# Substitutions in a minibinder against Bacteriovorax stolpii glutathione peroxidase

The target is glutathione peroxidase from Bacteriovorax stolpii.

Target sequence: MKGDIYQFELNNQDHEKFSLEEYRGKTFMIVNVTSDCTMTYQDKKLEKLYQKYKDQGLHILAIPSSNFNTVSGQNLKHYSFPVAEEVSVRGKNQHPLYDYLTHEAPEAVEQFYSIAKKAFIAQKMDEGMVTDVLWNYEKFLIGKDGEIIQRFSSEIEPDDSRIARAIEGQILF

Starting binder: GKSLKELLEEIEAVFPPEEAAAYRGTYRLFMSMRPALGPEVAADIEEDLQELFREAIREERERQARQ

The predicted pose of the binder on its target:
Amino acid sequence: MKGDIYQFELNNQDHEKFSLEEYRGKTFMIVNVTSDCTMTYQDKKLEKLYQKYKDQGLHILAIPSSNFNTVSGQNLKHYSFPVAEEVSVRGKNQHPLYDYLTHEAPEAVEQFYSIAKKAFIAQKMDEGMVTDVLWNYEKFLIGKDGEIIQRFSSEIEPDDSRIARAIEGQILF
Amino acid sequence: GKSLKELLEEIEAVFPPEEAAAYRGTYRLFMSMRPALGPEVAADIEEDLQELFREAIREERERQARQ
Repeated sequence: MKGDIYQFELNNQDHEKFSLEEYRGKTFMIVNVTSDCTMTYQDKKLEKLYQKYKDQGLHILAIPSSNFNTVSGQNLKHYSFPVAEEVSVRGKNQHPLYDYLTHEAPEAVEQFYSIAKKAFIAQKMDEGMVTDVLWNYEKFLIGKDGEIIQRFSSEIEPDDSRIARAIEGQILF
Repeated sequence: GKSLKELLEEIEAVFPPEEAAAYRGTYRLFMSMRPALGPEVAADIEEDLQELFREAIREERERQARQ
């Protein structure tokens, strides 16, 4: 990884542009979240993860997406870490950051096997790749030099010891 | 046979909490995805998970019986 991740730009919730350059030299985690009422148990766990490691240098950036919404309605996310403006994480209008993330880290840590990959293949989806983001709450841990350290599949919840070990390996130098 | 939910309840009853949590996370992911899946795909994945859960329960009970 050559530090190419810092070139990418997003908007914040006030529709103001910002660059991932703000994360240069920092350990940070990118998580695609949903605005609907599903999987909110991971929101609480993300906040606890941040509180545990923030004073040791962990940053988290939540990126909302509606690509996988299954219910109508909005559930405004309230975290103590930044939330970007919504983007598409896969498909025709995929944001360039996610094209980069999934090409640089095509494999994710999984619990047993990828339920999302099996579903993608079985439904004979013609667009995208099995290596794209396939569901909500995939996590990408980025090291201090901009390398993608680990991608975690949706079912790996933020309090999983594998996430803690990966973070500690980065913030303890 | 038992439903995936019943199998998860059995896992939570017999496994240490940390190990049971992994199965709960997988169950939660499947349930979040199920409304977006076609019924045949959902059934296939559920069957796979049921077999994984049944095997895990069988192995843990055998381990405990040797103690």

All structures and binding changes described here are computed predictions, not laboratory measurements.

## S3T, G25A and G38N

In the starting binder, which is the first reference, S3 has no stable target contact, G25 in helix 2 grazes target E155 and E157, and loop residue G38 hydrogen-bonds through its backbone to target Q123. The candidate shows better predicted binding and becomes the reference. A25 rests against E157, and N38 adds packing on Q123 to the backbone bond. Either may help, but neither is tested alone.

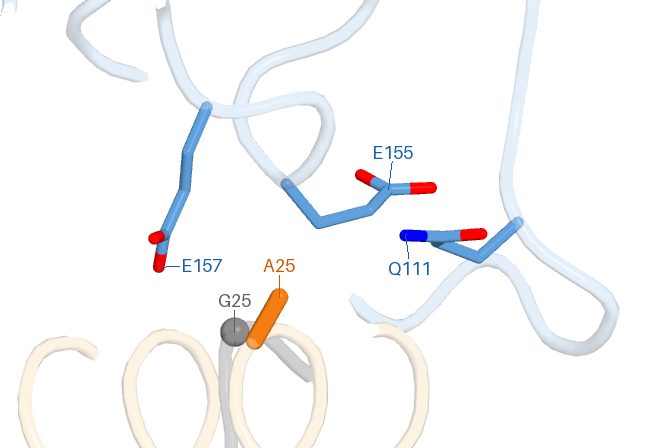
G25A near target Q111, E155 and E157, with the old side chain gray, the new one orange and target residues blue. Here and below, any dashes link polar atoms that lie close in one sampled model; the text goes by what most predictions agree on, which may be fewer bonds.

## A22G

Binder A22, in helix 2, only brushes target Q111 and F112. Relative to the reference, A22G leaves the predicted association about the same and is not kept. Glycine brushes the same residues, so the methyl group appears dispensable.

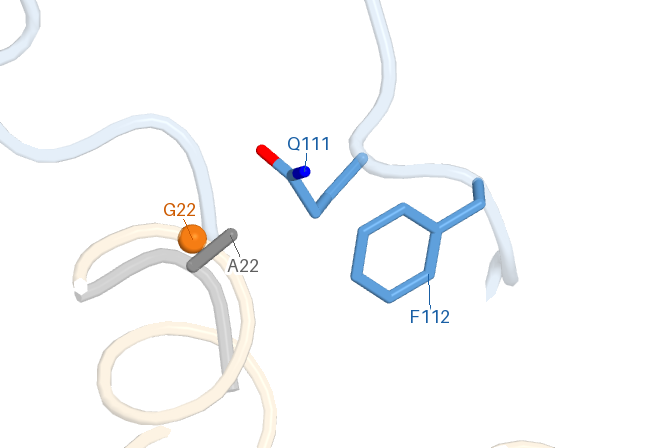
A22G beside target Q111 and F112.

## A13E, A22P, A25R and S32A

Binder A13 has no lasting contact, A22 lies near target F112, A25 meets target E157, and S32 meets target M39. Predicted affinity is compromised. R25 forms salt bridges with target D159 and D160 but approaches the like-charged R162, while P22 packs against F112. Repulsion, or proline straining the helix, could outweigh the new contacts.

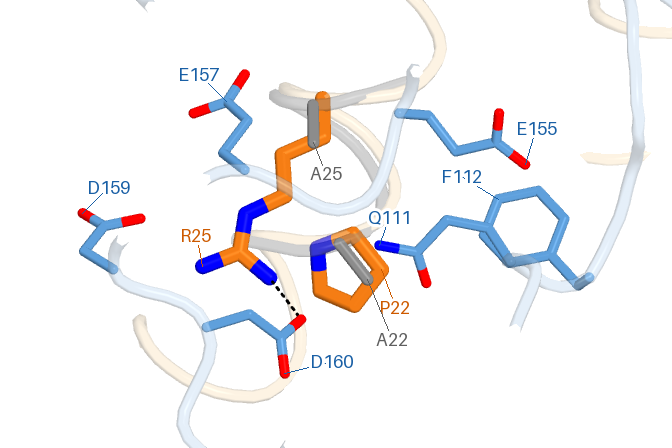
A25R and A22P with target Q111, F112, E155, E157, D159 and D160.

## A25G, L37K, I45Y and L52A

Binder A25 touches target E157, and L37 skims target A119 and Q123. In helix 3, I45 contacts target Y113, I115, K118 and A119, and L52 contacts Y113. Modeling suggests a large loss of affinity. Y45 retains only A119, and binder L29, F30 and M33 all lose I115. The aromatic ring may displace this hydrophobic cluster, although the other substitutions could contribute.

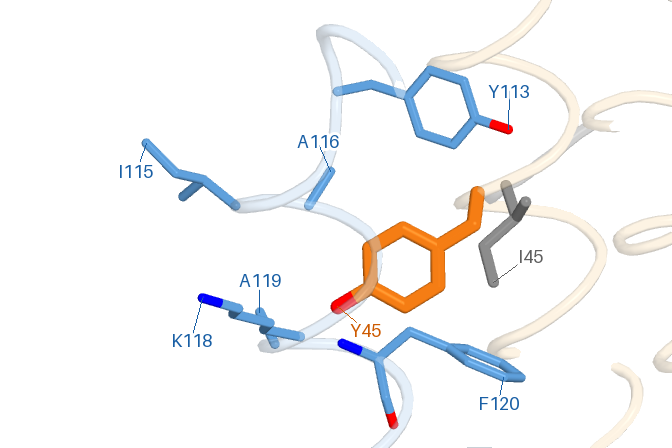
I45Y among target Y113, I115, A116, K118, A119 and F120.

## I11V, A22G, M31Q and L52I

Binder I11 and M31 make no persistent contact, A22 grazes target Q111 and F112, and L52 rests on target Y113. This candidate shows better predicted binding and becomes the reference. I52 reaches both F112 and Y113, suggesting that its branched shape suits the aromatic pair. A22G was neutral alone, but effects of V11 and Q31 on the fold cannot be excluded.

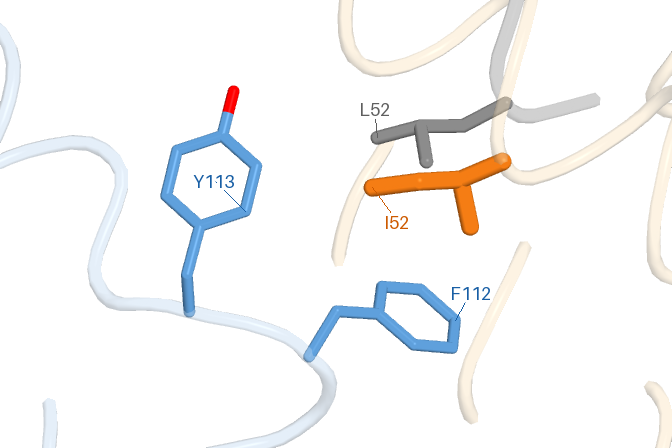
L52I against target F112 and Y113.

## A25L

Binder A25 places its methyl group against target E157. Relative to the reference, this single substitution greatly weakens the predicted association. Leucine still meets E157, and binder L29 regains target I115, so the contacts do not explain the loss. A bulky nonpolar group may be poorly accommodated beside the carboxylate.

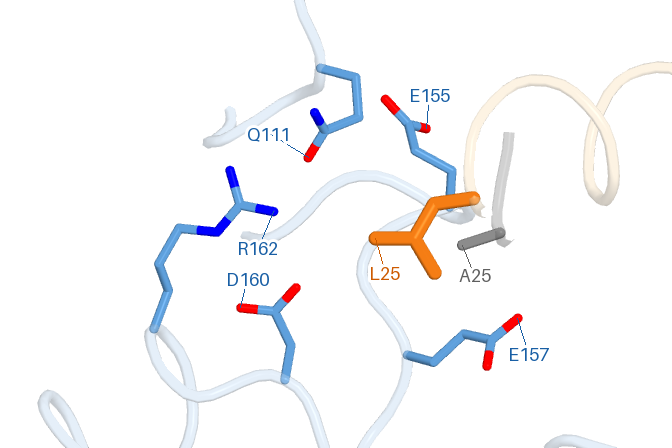
A25L with target Q111, E155, E157, D160 and R162.

## A25L, P35F and N38F

Binder A25 contacts target E157, P35 lightly touches target T70, and N38 bonds to and packs against target Q123. Predicted affinity is severely compromised. F35 finds no stable partner, F38 preserves both Q123 interactions, and binder T26 loses target F112. A25L, damaging alone, could account for the result.

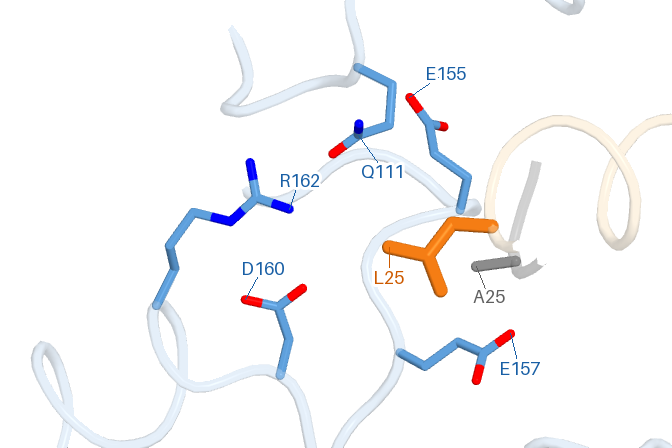
A25L near target Q111, E155, E157, D160 and R162.

## R28V, L49M and I52L

Binder R28, in helix 2, lies against target Y41 and forms a salt bridge with target E157, despite the nearby positive charge of target K45. Binder L49 touches target Y113, and I52 touches both F112 and Y113. The modeled binder loses affinity. V28 keeps Y41 but forfeits the salt bridge, and L52 loses F112. These losses plausibly outweigh the contact M49 gains with target I115.

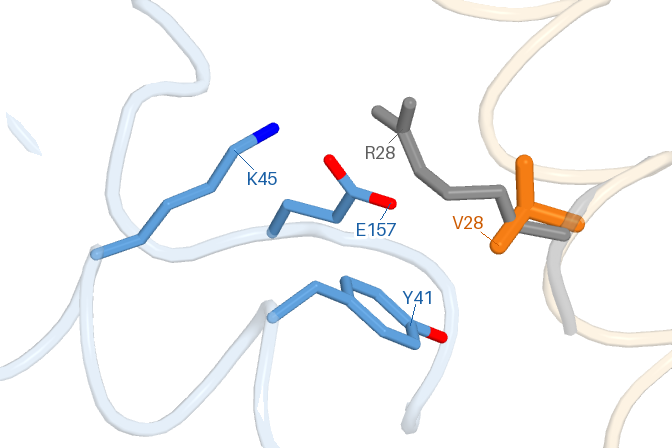
R28V with target Y41, K45 and E157.

## T26W

Binder T26, in helix 2, contacts only target F112. The T26W candidate shows better predicted binding and becomes the reference. Tryptophan spans target Q111, F112, Y113 and I115 and hydrogen-bonds to the Y113 backbone. Binder G22 gains a backbone bond to Q111, and L29 and L49 pick up I115, while Y23 and F30 lose packing. The indole probably helps by combining a broad nonpolar face with a hydrogen-bond donor.

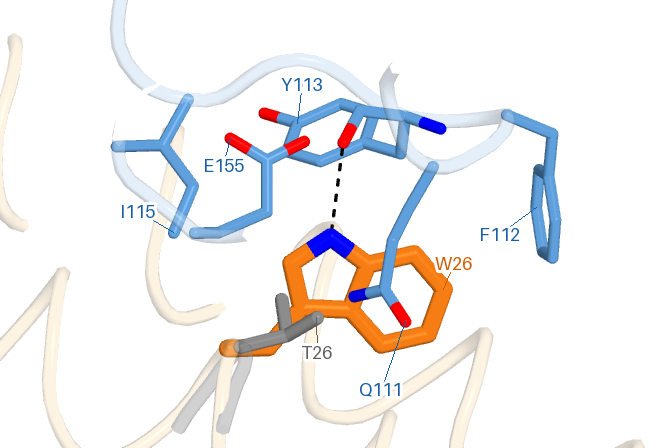
T26W with target Q111, F112, Y113, I115 and E155.

## L29Y, F30L and D48S

Binder L29 sits among target I115, W135, S154 and E155, while F30 grazes I115. Binder D48 packs against and hydrogen-bonds to target Y113 and forms a salt bridge with target K118. Relative to the reference, the predicted association is much weaker. Y29 trades I115 for target A116, L30 has no stable contact, and S48 merely brushes K118. Both the lost polar anchor and the larger residue at 29 are plausible causes.

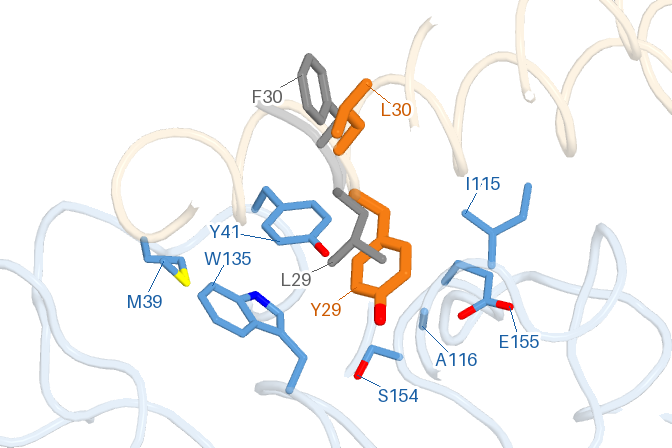
L29Y and F30L with target M39, Y41, I115, A116, W135, S154 and E155.

## G22N, L37F and I45V

Binder G22 bonds through its backbone to target Q111, L37 skims target A119 and Q123, and I45 contacts target I115, K118 and A119. Predicted affinity falls sharply. N22 touches Q111 without the bond, and V45 reaches only I115. New packing of F37 against target A119 and M125 apparently cannot compensate.

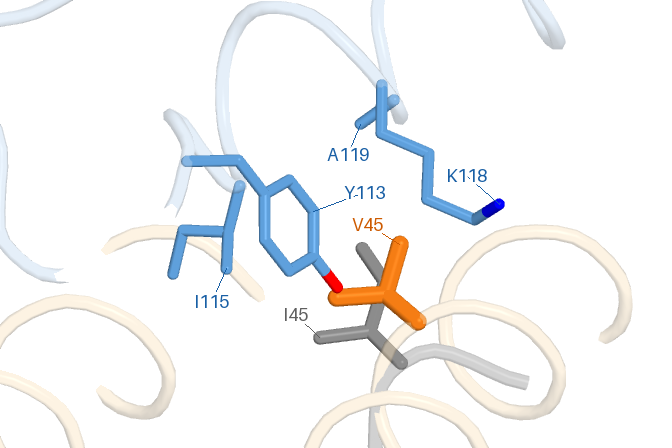
I45V with target Y113, I115, K118 and A119.

## L29F, M33R and V41T

Binder L29 and M33 share target I115 and W135, and V41 in helix 3 meets target A122 and Q123. Modeling suggests a large loss of affinity and yields no reliable binding arrangement, so new contacts cannot be assigned. Adding bulk, charge and a hydroxyl to largely nonpolar contacts may disrupt the center of the interface.

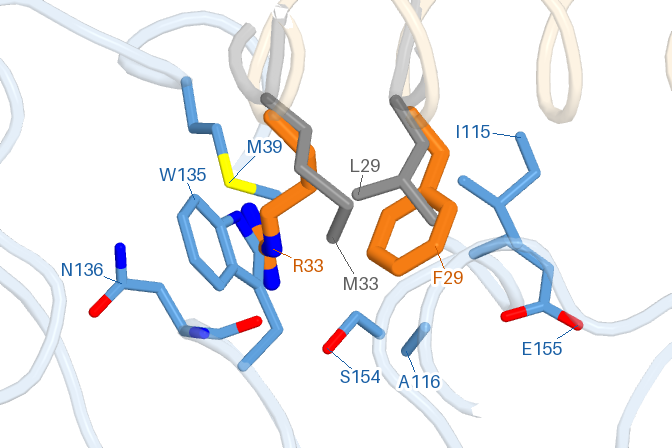
L29F and M33R, overlaid on the earlier design's pose, with target M39, I115, A116, W135, N136, S154 and E155.

## N38S

Binder N38 packs against target Q123 and bonds to it through the backbone. The N38S candidate shows essentially unchanged predicted binding, and the reference stands. Serine keeps the bond without the packing, which suggests that the packing contributes little.

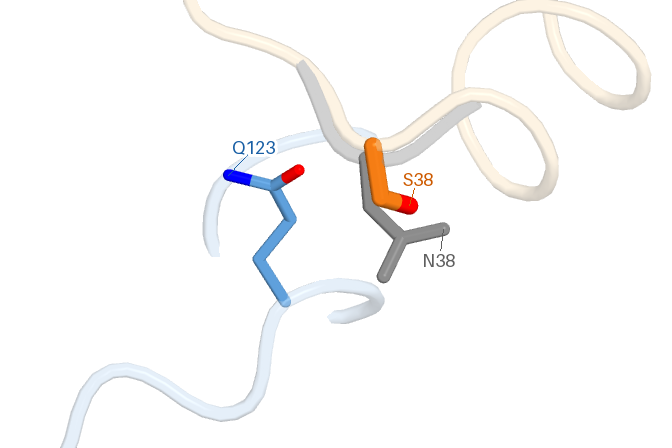
N38S beside target Q123.

## A25L, N38G and I45Y

Binder A25 meets target E157, N38 meets target Q123, and I45 lies across target I115, K118 and A119. Relative to the reference, the predicted association is far weaker, and the binder cannot be placed with confidence. A25L may suffice to explain this, leaving the cost of I45Y uncertain.

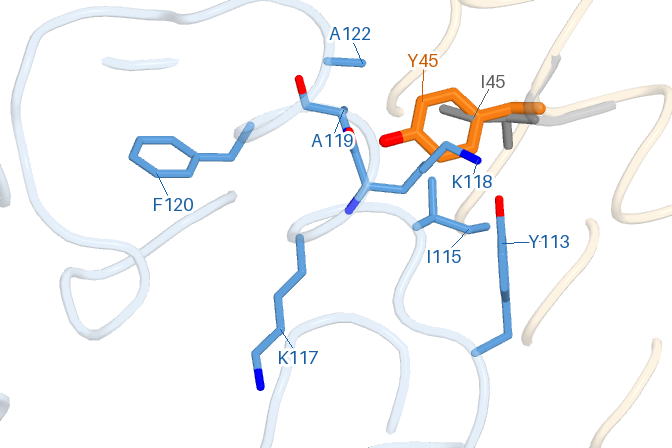
I45Y, overlaid on the earlier design's pose, with target Y113, I115, K117, K118, A119, F120 and A122.

## W26F

Binder W26 covers target Q111, F112, Y113 and I115 and bonds to the Y113 backbone. Predicted affinity is severely compromised. Phenylalanine touches the same residues but cannot donate the hydrogen bond. That bond therefore seems important, although the smaller ring may also fit less closely.

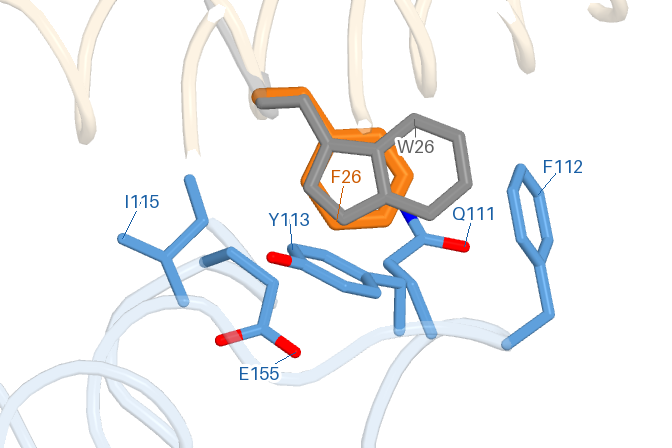
W26F with target Q111, F112, Y113, I115 and E155.

## A25I, N38Q, L49F and I52H

Binder A25 contacts target E157, N38 contacts target Q123, L49 contacts target Y113 and I115, and I52 contacts target F112 and Y113. The modeled binder loses much of its affinity. Q38 preserves its interactions, but F49 exchanges I115 for F112, H52 only grazes F112, and binder G22 and W26 lose their hold on target Q111. I25 presses against target E155 and E157 and may share leucine's difficulty there.

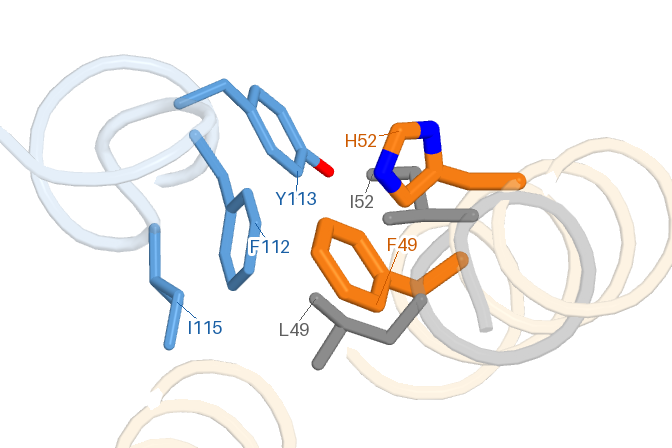
L49F and I52H with target F112, Y113 and I115.

## The resulting design

The best design is the T26W candidate, which also carries S3T, I11V, A22G, G25A, M31Q, G38N and L52I. It has a confidently modeled interface and is predicted to bind far better than the starting binder.

Final binder: GKTLKELLEEVEAVFPPEEAAGYRAWYRLFQSMRPALNPEVAADIEEDLQEIFREAIREERERQARQ

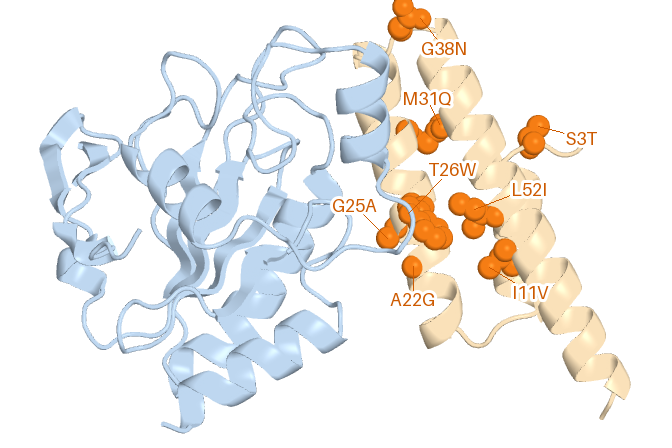
The whole final complex, with the target pale blue, the binder pale orange and side chains that differ from the start as orange spheres.

## What the predictions favor

The clearest preferences come from single substitutions. At binder position 26, the predictions favor tryptophan, which covers target Q111, F112, Y113 and I115 and bonds to the Y113 backbone. At 25, beside target E157, they favor alanine, and every larger residue tried belongs to a poorer candidate. Position 38 accepts asparagine or serine, with the backbone engaging target Q123.

The remaining preferences rest on combined substitutions and are less certain. Aliphatic binder side chains suit the nonpolar surface: L29 and M33 against target I115 and W135, V41 against A122, I45 against I115 and A119, and L49 and I52 around Y113. Binder R28 and D48 supply complementary charges for target E157 and K118, and G22 allows a backbone bond to target Q111. The predictions argue against bulk at 25, phenylalanine at 26, aromatic rings at 29, 45 or 49, a charge at 33, and removal of either salt bridge.